Q: An arginine on a loop of the target sits beside a strand and a helix rich in nonpolar side chains. This is the site on the ferrous iron transporter FeoA-like domain-containing protein from Aureispira, and the binder is a nanobody.

Target sequence: MVLTDLNVGEKAIIENFNNPQVELVMTDMGCPLGTTIELYHKTLSNGPISIKTASGNLLAIRSNEAKNLTIRKQ

Starting nanobody: QVQLQESGGGLVQAGGSLRLSCAASGSTFSIYVMGWYRQAPGKEREFVAGILGRRRTYYADSVKGRFTISRDNAKNTVYLQMNSLKPEDTAVYYCAVETSLGVSSGSFSEEAMDYWGQGTQVTVSS

Predicted structure:
Amino acid sequence: MVLTDLNVGEKAIIENFNNPQVELVMTDMGCPLGTTIELYHKTLSNGPISIKTASGNLLAIRSNEAKNLTIRKQ
Amino acid sequence: QVQLQESGGGLVQAGGSLRLSCAASGSTFSIYVMGWYRQAPGKEREFVAGILGRRRTYYADSVKGRFTISRDNAKNTVYLQMNSLKPEDTAVYYCAVETSLGVSSGSFSEEAMDYWGQGTQVTVSS
């Protein structure tokens, strides 16, 4: 499944970024492959999706990238 | 609302140094892409330096070896140390940030930047 399939409050494990530049930034911020994230906020349209990291940081990801971010729901 | 405030500009003689600061306030999200741009009178705004994530830095060829970008991760503040200044460095310097990751993140294109500062004047006299 992809990040856009996740509902607010649900947790998932990152399986693939499908974009090397997003992977670089997310890894630098403590979210490499295999880490758990929580969906924090999701708009009704194609607006950005927010996730919460294990460290408690909030990250915003554009919808077009979130559709390519592969996850496994926990 | 993210607000950006540049500081540290001024008048300096050629060969001198200045340190610019840009403080970001009002963001609930981590800021990953921060950059400096400049616009000289009668010219288009151009990229100067950028930082991606906590430590990946990028520079325009015209400033490599003379300018250093850095950030304070705890304060959402970015700095530009400008050494060996030349008259052609005279411009208004703007900071800009991107708050949402996407396919063009880290390109430092002006279209990718979500918020801009008001600018600070740097004048290098010969």

How do they fit together?

A: The structures are computed, and each effect on binding reflects a prediction model's judgment of the interface, with nothing measured. Numbering runs sequentially along each chain, without an antibody scheme.

The arginine is the target's Arg62, which forms a salt bridge with the binder's Asp114. Nearby, CDR3 hydrogen-bonds to the backbone of Ala60 and Arg62. CDR1 lies along the target's strand around Leu58, and CDR2 faces the helix bearing Val25 and Asp28. This design is the first baseline, and each mutant is built on and compared with the best so far.

Q: What does R56M+V103K do?

A: Predicted affinity is about the same, so the baseline stays. In CDR2, Met56 rests against the target's Leu24 as Arg56 does, suggesting that this contact needs no charge. In CDR3, Lys103 only grazes the target's Asn19 and Glu65, like the valine it replaces.

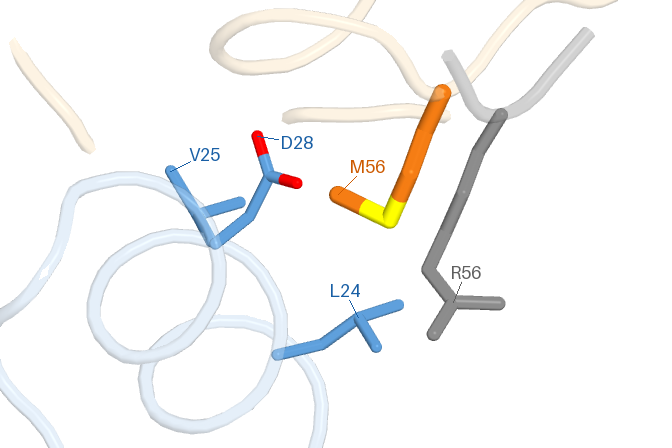
R56M near the target's Leu24, Val25 and Asp28, with the old side chain gray, the new one orange and target residues blue. In every panel, a dashed line is a polar contact in that particular model; only those that persist from model to model count as bonds in the text.

Q: How does F29Q+G53S fare?

A: It has lower predicted affinity and is dropped. The binder's Phe29 normally covers Ser50, Leu58 and Ala60 on the target's strands, while Gly53 skims Asp28. The mutant cannot be placed reliably. Swapping an aromatic ring for a polar amide on this largely nonpolar patch is a plausible cause, though Ser53 may contribute.

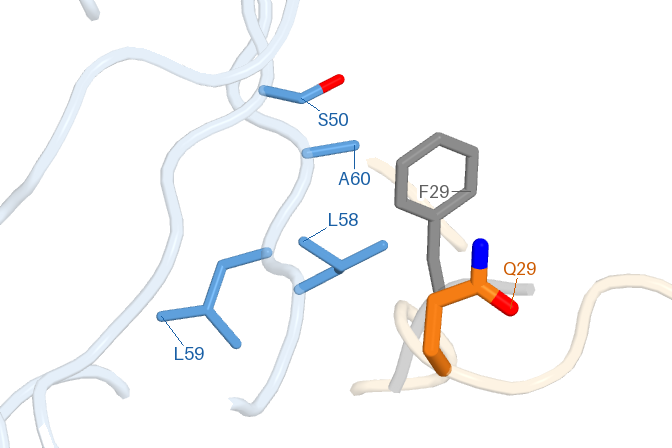
F29Q, laid onto the earlier design's pose, with the target's Ser50, Leu58, Leu59 and Ala60.

Q: And L52P+S105G?

A: Predicted affinity hardly moves, and neither mutation is kept. Pro52 gives up the leucine's contact with the target's Val25, and Gly105 loses a faint touch on Gln21. The binder's Ser100 also slips off Ala60. These contacts seem to contribute little.

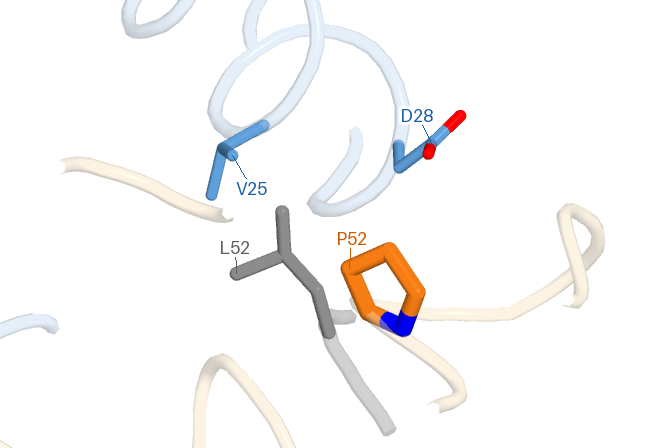
L52P beside the target's Val25 and Asp28.

Q: What happens with Y32D+L101M?

A: Predicted affinity is lower, so the baseline holds. The binder's Tyr32 lies against Val25, Met29 and Leu59, while its Leu101 meets Val25 and Met26 and pairs its backbone with Ala60 and Arg62. The mutant's pose is uncertain. Burying aspartate among nonpolar groups is probably costly, but methionine's share cannot be separated.

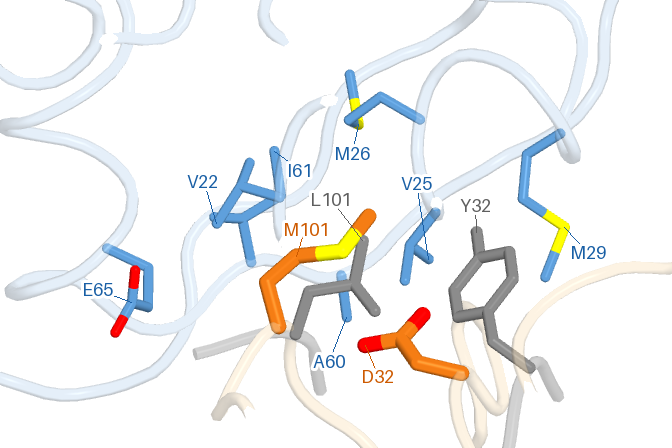
L101M and Y32D with target residues including Val25, Met26, Met29 and Ala60.

Q: What about S30Y+Y32D?

A: This pair also lowers predicted affinity and is set aside. In the baseline, Ser30 makes a backbone hydrogen bond with the target's Leu58, and no trustworthy pose shows whether Tyr30 preserves it. Asp32 appears in both weakened mutants, which casts suspicion on that charge without isolating it.

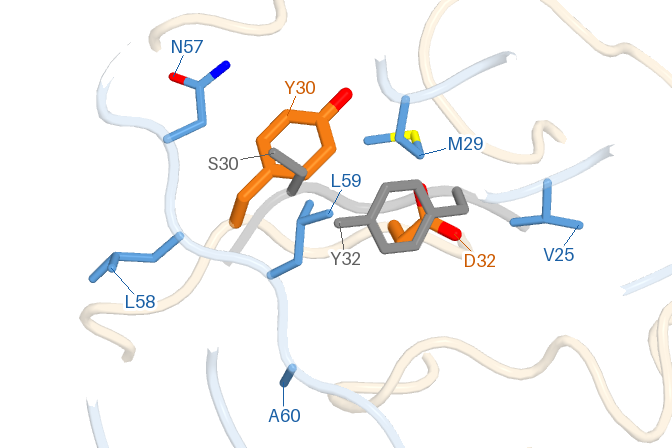
Y32D and S30Y with target residues including Val25, Met29, Leu58 and Leu59.

Q: What does Y32I do alone?

A: Predicted affinity is higher, and this becomes the baseline. Ile32 only brushes the target's Val25 and Leu59, making less contact than tyrosine. Elsewhere, the binder's Ser30 gains a hydrogen bond to the Leu58 backbone and Leu101 reaches Ile61, although Ser100 leaves Ala60. The smaller, branched side chain may let neighbouring residues settle better.

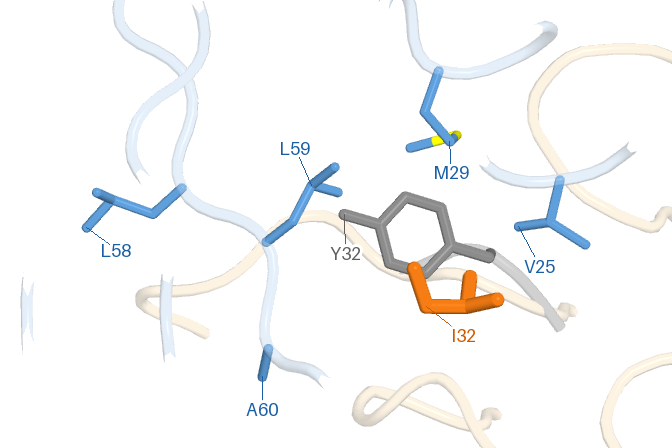
Y32I with the target's Val25, Met29, Leu58, Leu59 and Ala60.

Q: How about F29G+V103F?

A: The result is lower predicted affinity, and the baseline stands. Gly29 retains just a trace of contact with the target's Leu58, leaving the patch under the ring largely bare. Phe103 gains packing and a backbone hydrogen bond with Glu65, apparently too little to compensate.

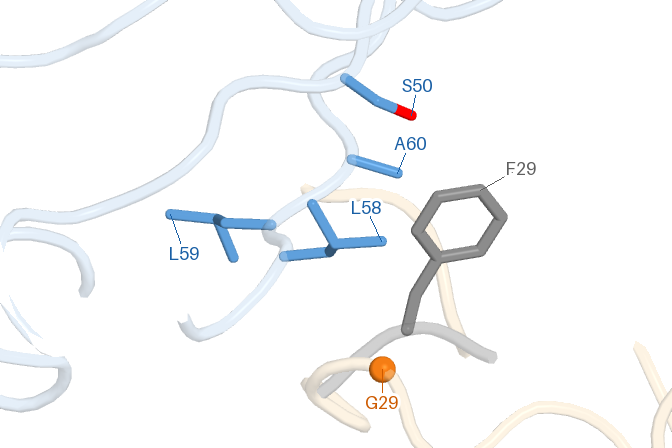
F29G over the target's Ser50, Leu58, Leu59 and Ala60.

Q: What comes of S30G+S100G?

A: Predicted affinity is far lower, so both are discarded. The binder's Ser30 bonds to the target's Leu58, and Ser100 bonds to and leans on Arg62. The mutant has no dependable pose. Glycines remove the side chains and may loosen both loops where their backbones meet the target, though either could dominate.

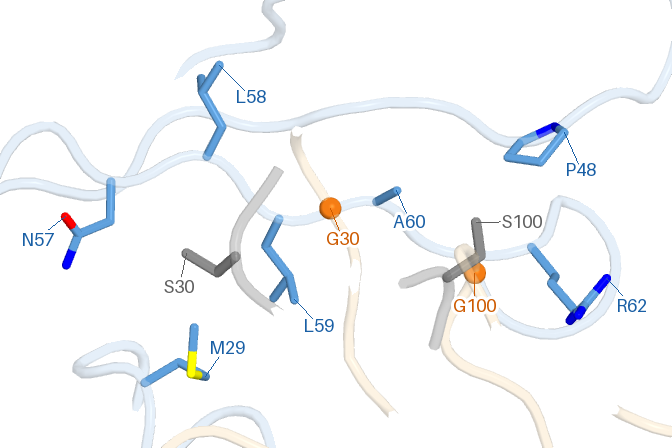
S100G and S30G with target residues including Pro48, Leu58, Ala60 and Arg62.

Q: And L101T?

A: This single mutation leaves predicted affinity far lower and is not kept. Leu101 fits against the target's Val25, Met26 and Ile61, between helix and strand, while its backbone bonds to Ala60 and Arg62. With threonine, the binder's placement is uncertain. A shorter, more polar side chain probably cannot fill that hydrophobic space.

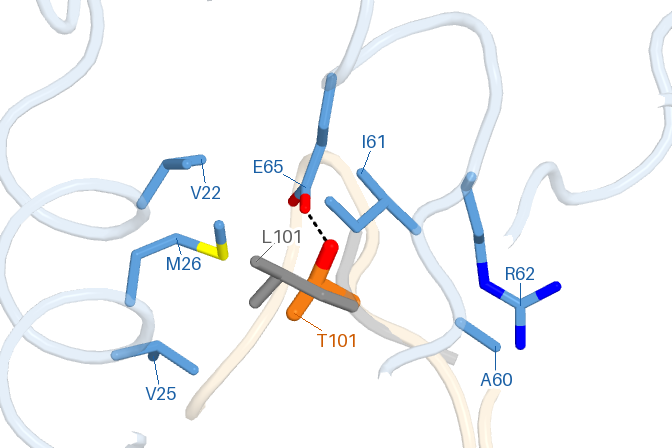
L101T with target residues including Val25, Met26, Ile61 and Arg62.

Q: What is the effect of I32L+L52F?

A: Predicted affinity is lower, leaving the baseline unchanged. Leu32 trades light touches on the target's Val25 and Leu59 for packing on Met29. Phe52 keeps Val25 and adds Gln21, and the binder's Val103 settles on Glu65. Contact increases, so the contacts do not explain the decline.

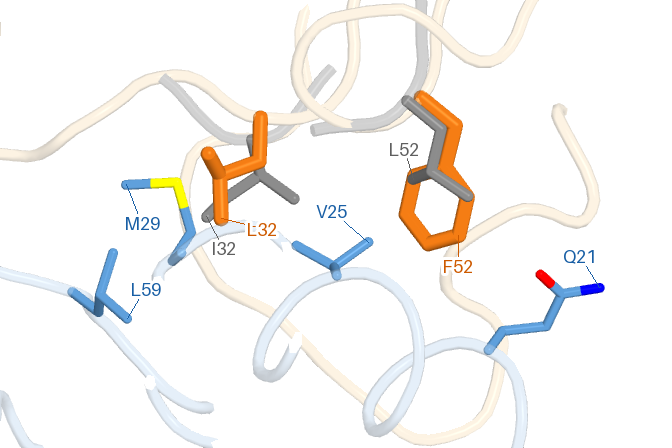
L52F and I32L with the target's Gln21, Val25, Met29 and Leu59.

Q: What about L52F+G102S?

A: Again predicted affinity is lower, and the mutant is dropped. Phe52 meets the target's Val25 as leucine does, and Ser102 rests on Arg62, which glycine only skims. Both mutants carrying Phe52 lose ground, hinting that a bulky ring fits poorly here, but each has a second mutation.

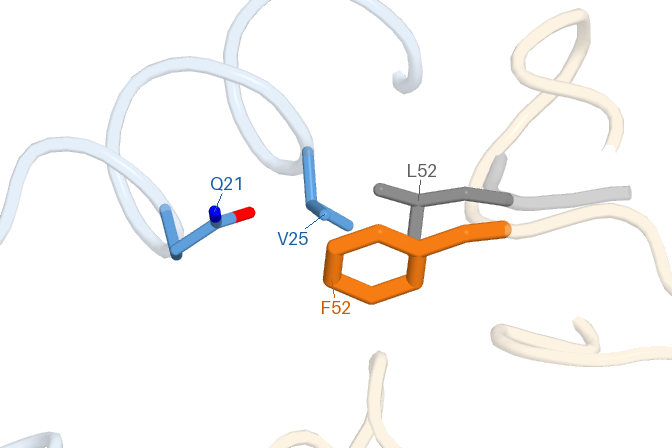
L52F beside the target's Gln21 and Val25.

Q: How does S100I+G102D turn out?

A: Predicted affinity is far higher, making this the new baseline. Ile100 loses serine's backbone hydrogen bond to the target's Arg62 but spreads across Pro48, Ala60, Ile61 and Arg62. Asp102 packs against Arg62 and forms a salt bridge with it, despite the like charge of Glu65 nearby.

The binder's Leu101 also gains contact with Glu65, and Val103 with Gln21 and Val22. Nonpolar coverage and charge pairing could both help, and this mutant cannot divide the credit.

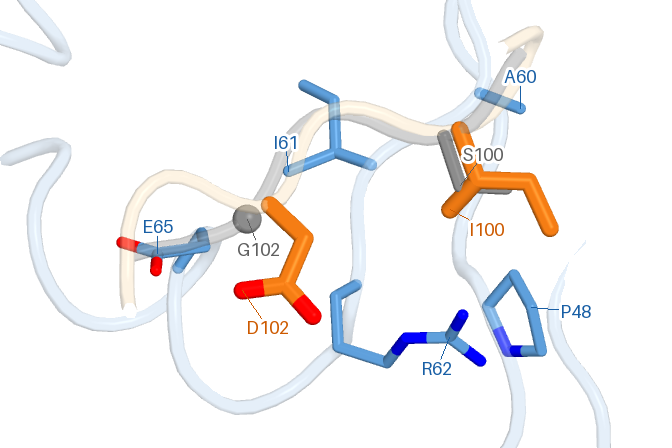
S100I and G102D with the target's Pro48, Ala60, Ile61, Arg62 and Glu65.

Q: What does D102Y do?

A: It gives lower predicted affinity, so Asp102 stays. Tyrosine still lies against the target's Arg62 but cannot form the salt bridge. The binder's Val103 loses Gln21 and Val22, and Ser104 loses a backbone hydrogen bond to Glu65. Aspartate's pairing with arginine seems to outweigh any repulsion from Glu65 and may position the loop.

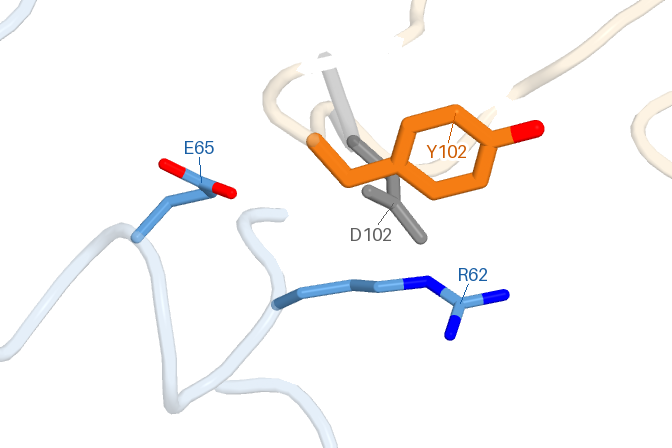
D102Y beside the target's Arg62 and Glu65.

Q: And L52N?

A: Predicted affinity is essentially unchanged, and the baseline remains. Asn52 exchanges packing on the target's Val25 for a hydrogen bond to Asp28, while the binder's Arg54 loses its backbone bond to that aspartate. The changes may cancel, and leucine again looks dispensable.

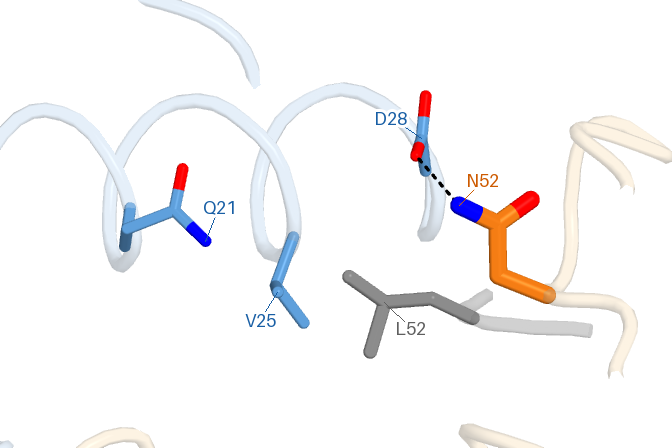
L52N with the target's Gln21, Val25 and Asp28.

Q: What happens with L52G+G53A?

A: Predicted affinity is higher, and both mutations join the baseline. Gly52 leaves the target's Val25 and just grazes Asp28. Ala53 turns glycine's faint contacts into a backbone hydrogen bond to Asp28 and packing on Met29, which the binder's Ile32 now also meets. Removing bulk while adding a methyl group next door may seat CDR2 better, though neither mutation is isolated.

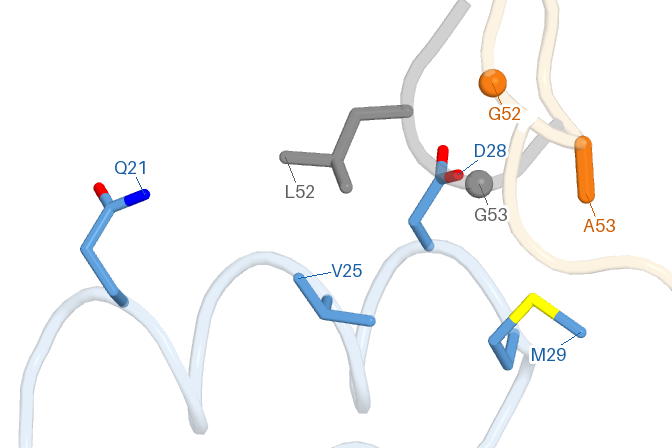
G53A and L52G with the target's Gln21, Val25, Asp28 and Met29.

Q: How does S30I+R54Y compare?

A: Its predicted affinity is lower, so it is not carried forward. Ile30 keeps the backbone pairing with the target's Leu58 and packs on Asn57 and Leu58, but loses serine's additional hydrogen bond. Tyr54 keeps its backbone bond and packing with Asp28 and adds Met29, yet loses arginine's bond to the Asp28 backbone. The added packing apparently does not replace these polar interactions.

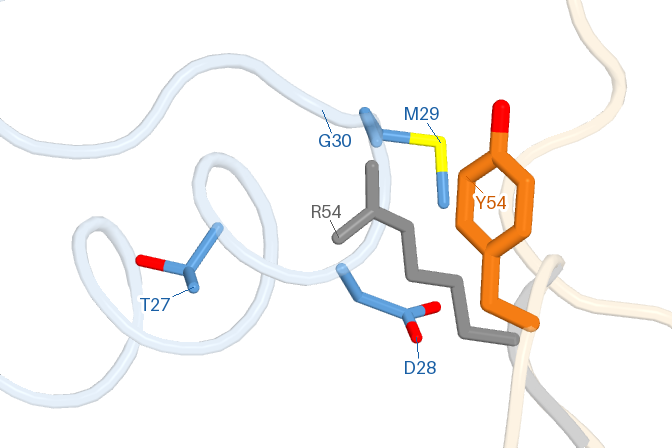
R54Y with the target's Thr27, Asp28, Met29 and Gly30.

Q: What about F29N+R56K?

A: Predicted affinity is far lower, and the baseline is retained. Asn29 abandons the target's Ser50, Leu58 and Ala60, merely brushing Met29 and Asn57, and Lys56 loses Leu24. The binder's Ser30 no longer bonds to Leu58, and Ala53 comes off Met29.

New contacts from Arg54 to the target's Thr27 backbone and from Asp102 to Arg62 do not make up for this. Since Met56 is tolerated in an earlier mutant, losing the ring is the likelier cause, although that is an inference.

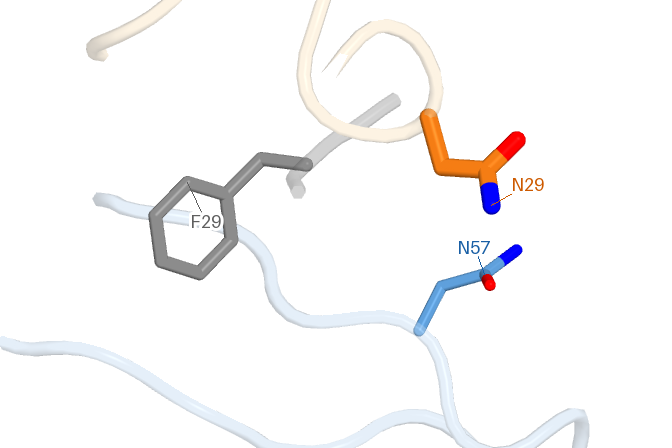
F29N near the target's Asn57, with the old binder laid onto the new pose.

Q: And R54N+L101D?

A: Here predicted affinity is far lower, and neither is adopted. The mutations replace Arg54, which bonds to the target's Asp28, and Leu101, which nestles against Val25, Met26, Ile61 and Glu65. No reliable pose emerges. A carboxylate in that mostly hydrophobic space, near Glu65, is probably unfavorable, consistent with L101T, though Asn54 may add to the loss.

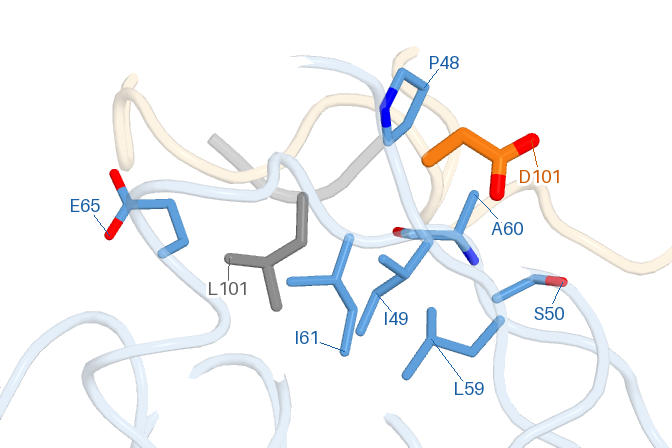
L101D, laid onto the earlier design's pose, with target residues including Leu59, Ala60, Ile61 and Glu65.

Q: Which design comes out best overall?

A: The one carrying Y32I+L52G+G53A+S100I+G102D. Its predicted affinity is far higher than the starting nanobody's, and its interface is modelled with confidence.

Final sequence: QVQLQESGGGLVQAGGSLRLSCAASGSTFSIIVMGWYRQAPGKEREFVAGIGARRRTYYADSVKGRFTISRDNAKNTVYLQMNSLKPEDTAVYYCAVETILDVSSGSFSEEAMDYWGQGTQVTVSS

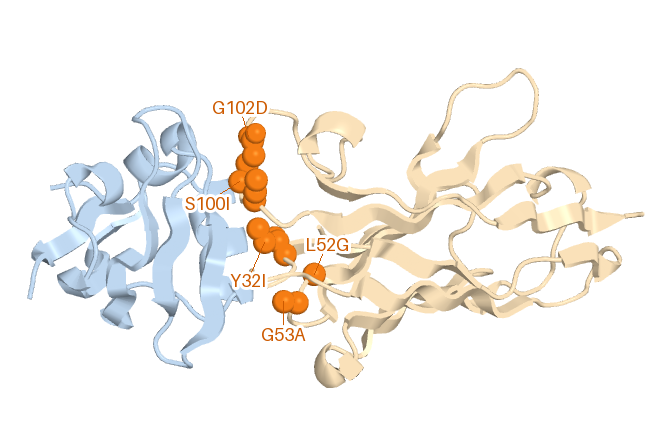
The whole final complex, with the target pale blue, the binder pale orange and side chains that differ from the start as orange spheres.

Q: What does this target want from a binder?

A: The predictions favor hydrophobic anchors supported by backbone hydrogen bonds. The binder's Leu101 fills the space by the target's Val25, Met26 and Ile61, and Phe29 covers Ser50, Leu58 and Ala60. Around the target's Arg62, they favor nonpolar Ile100 together with acidic Asp102.

Toward the helix, they prefer isoleucine to tyrosine at binder position 32, and the small Gly52 and Ala53 pair facing Asp28 and Met29. Ser30 and Arg54 appear worth keeping for their hydrogen bonds to the target's Leu58 and Asp28.

They disfavor a short polar or charged residue at binder position 101 and tyrosine in place of Asp102. On evidence from paired mutations only, they also argue against losing the ring at 29, aspartate at 32, phenylalanine at 52, and glycines together at 30 and 100.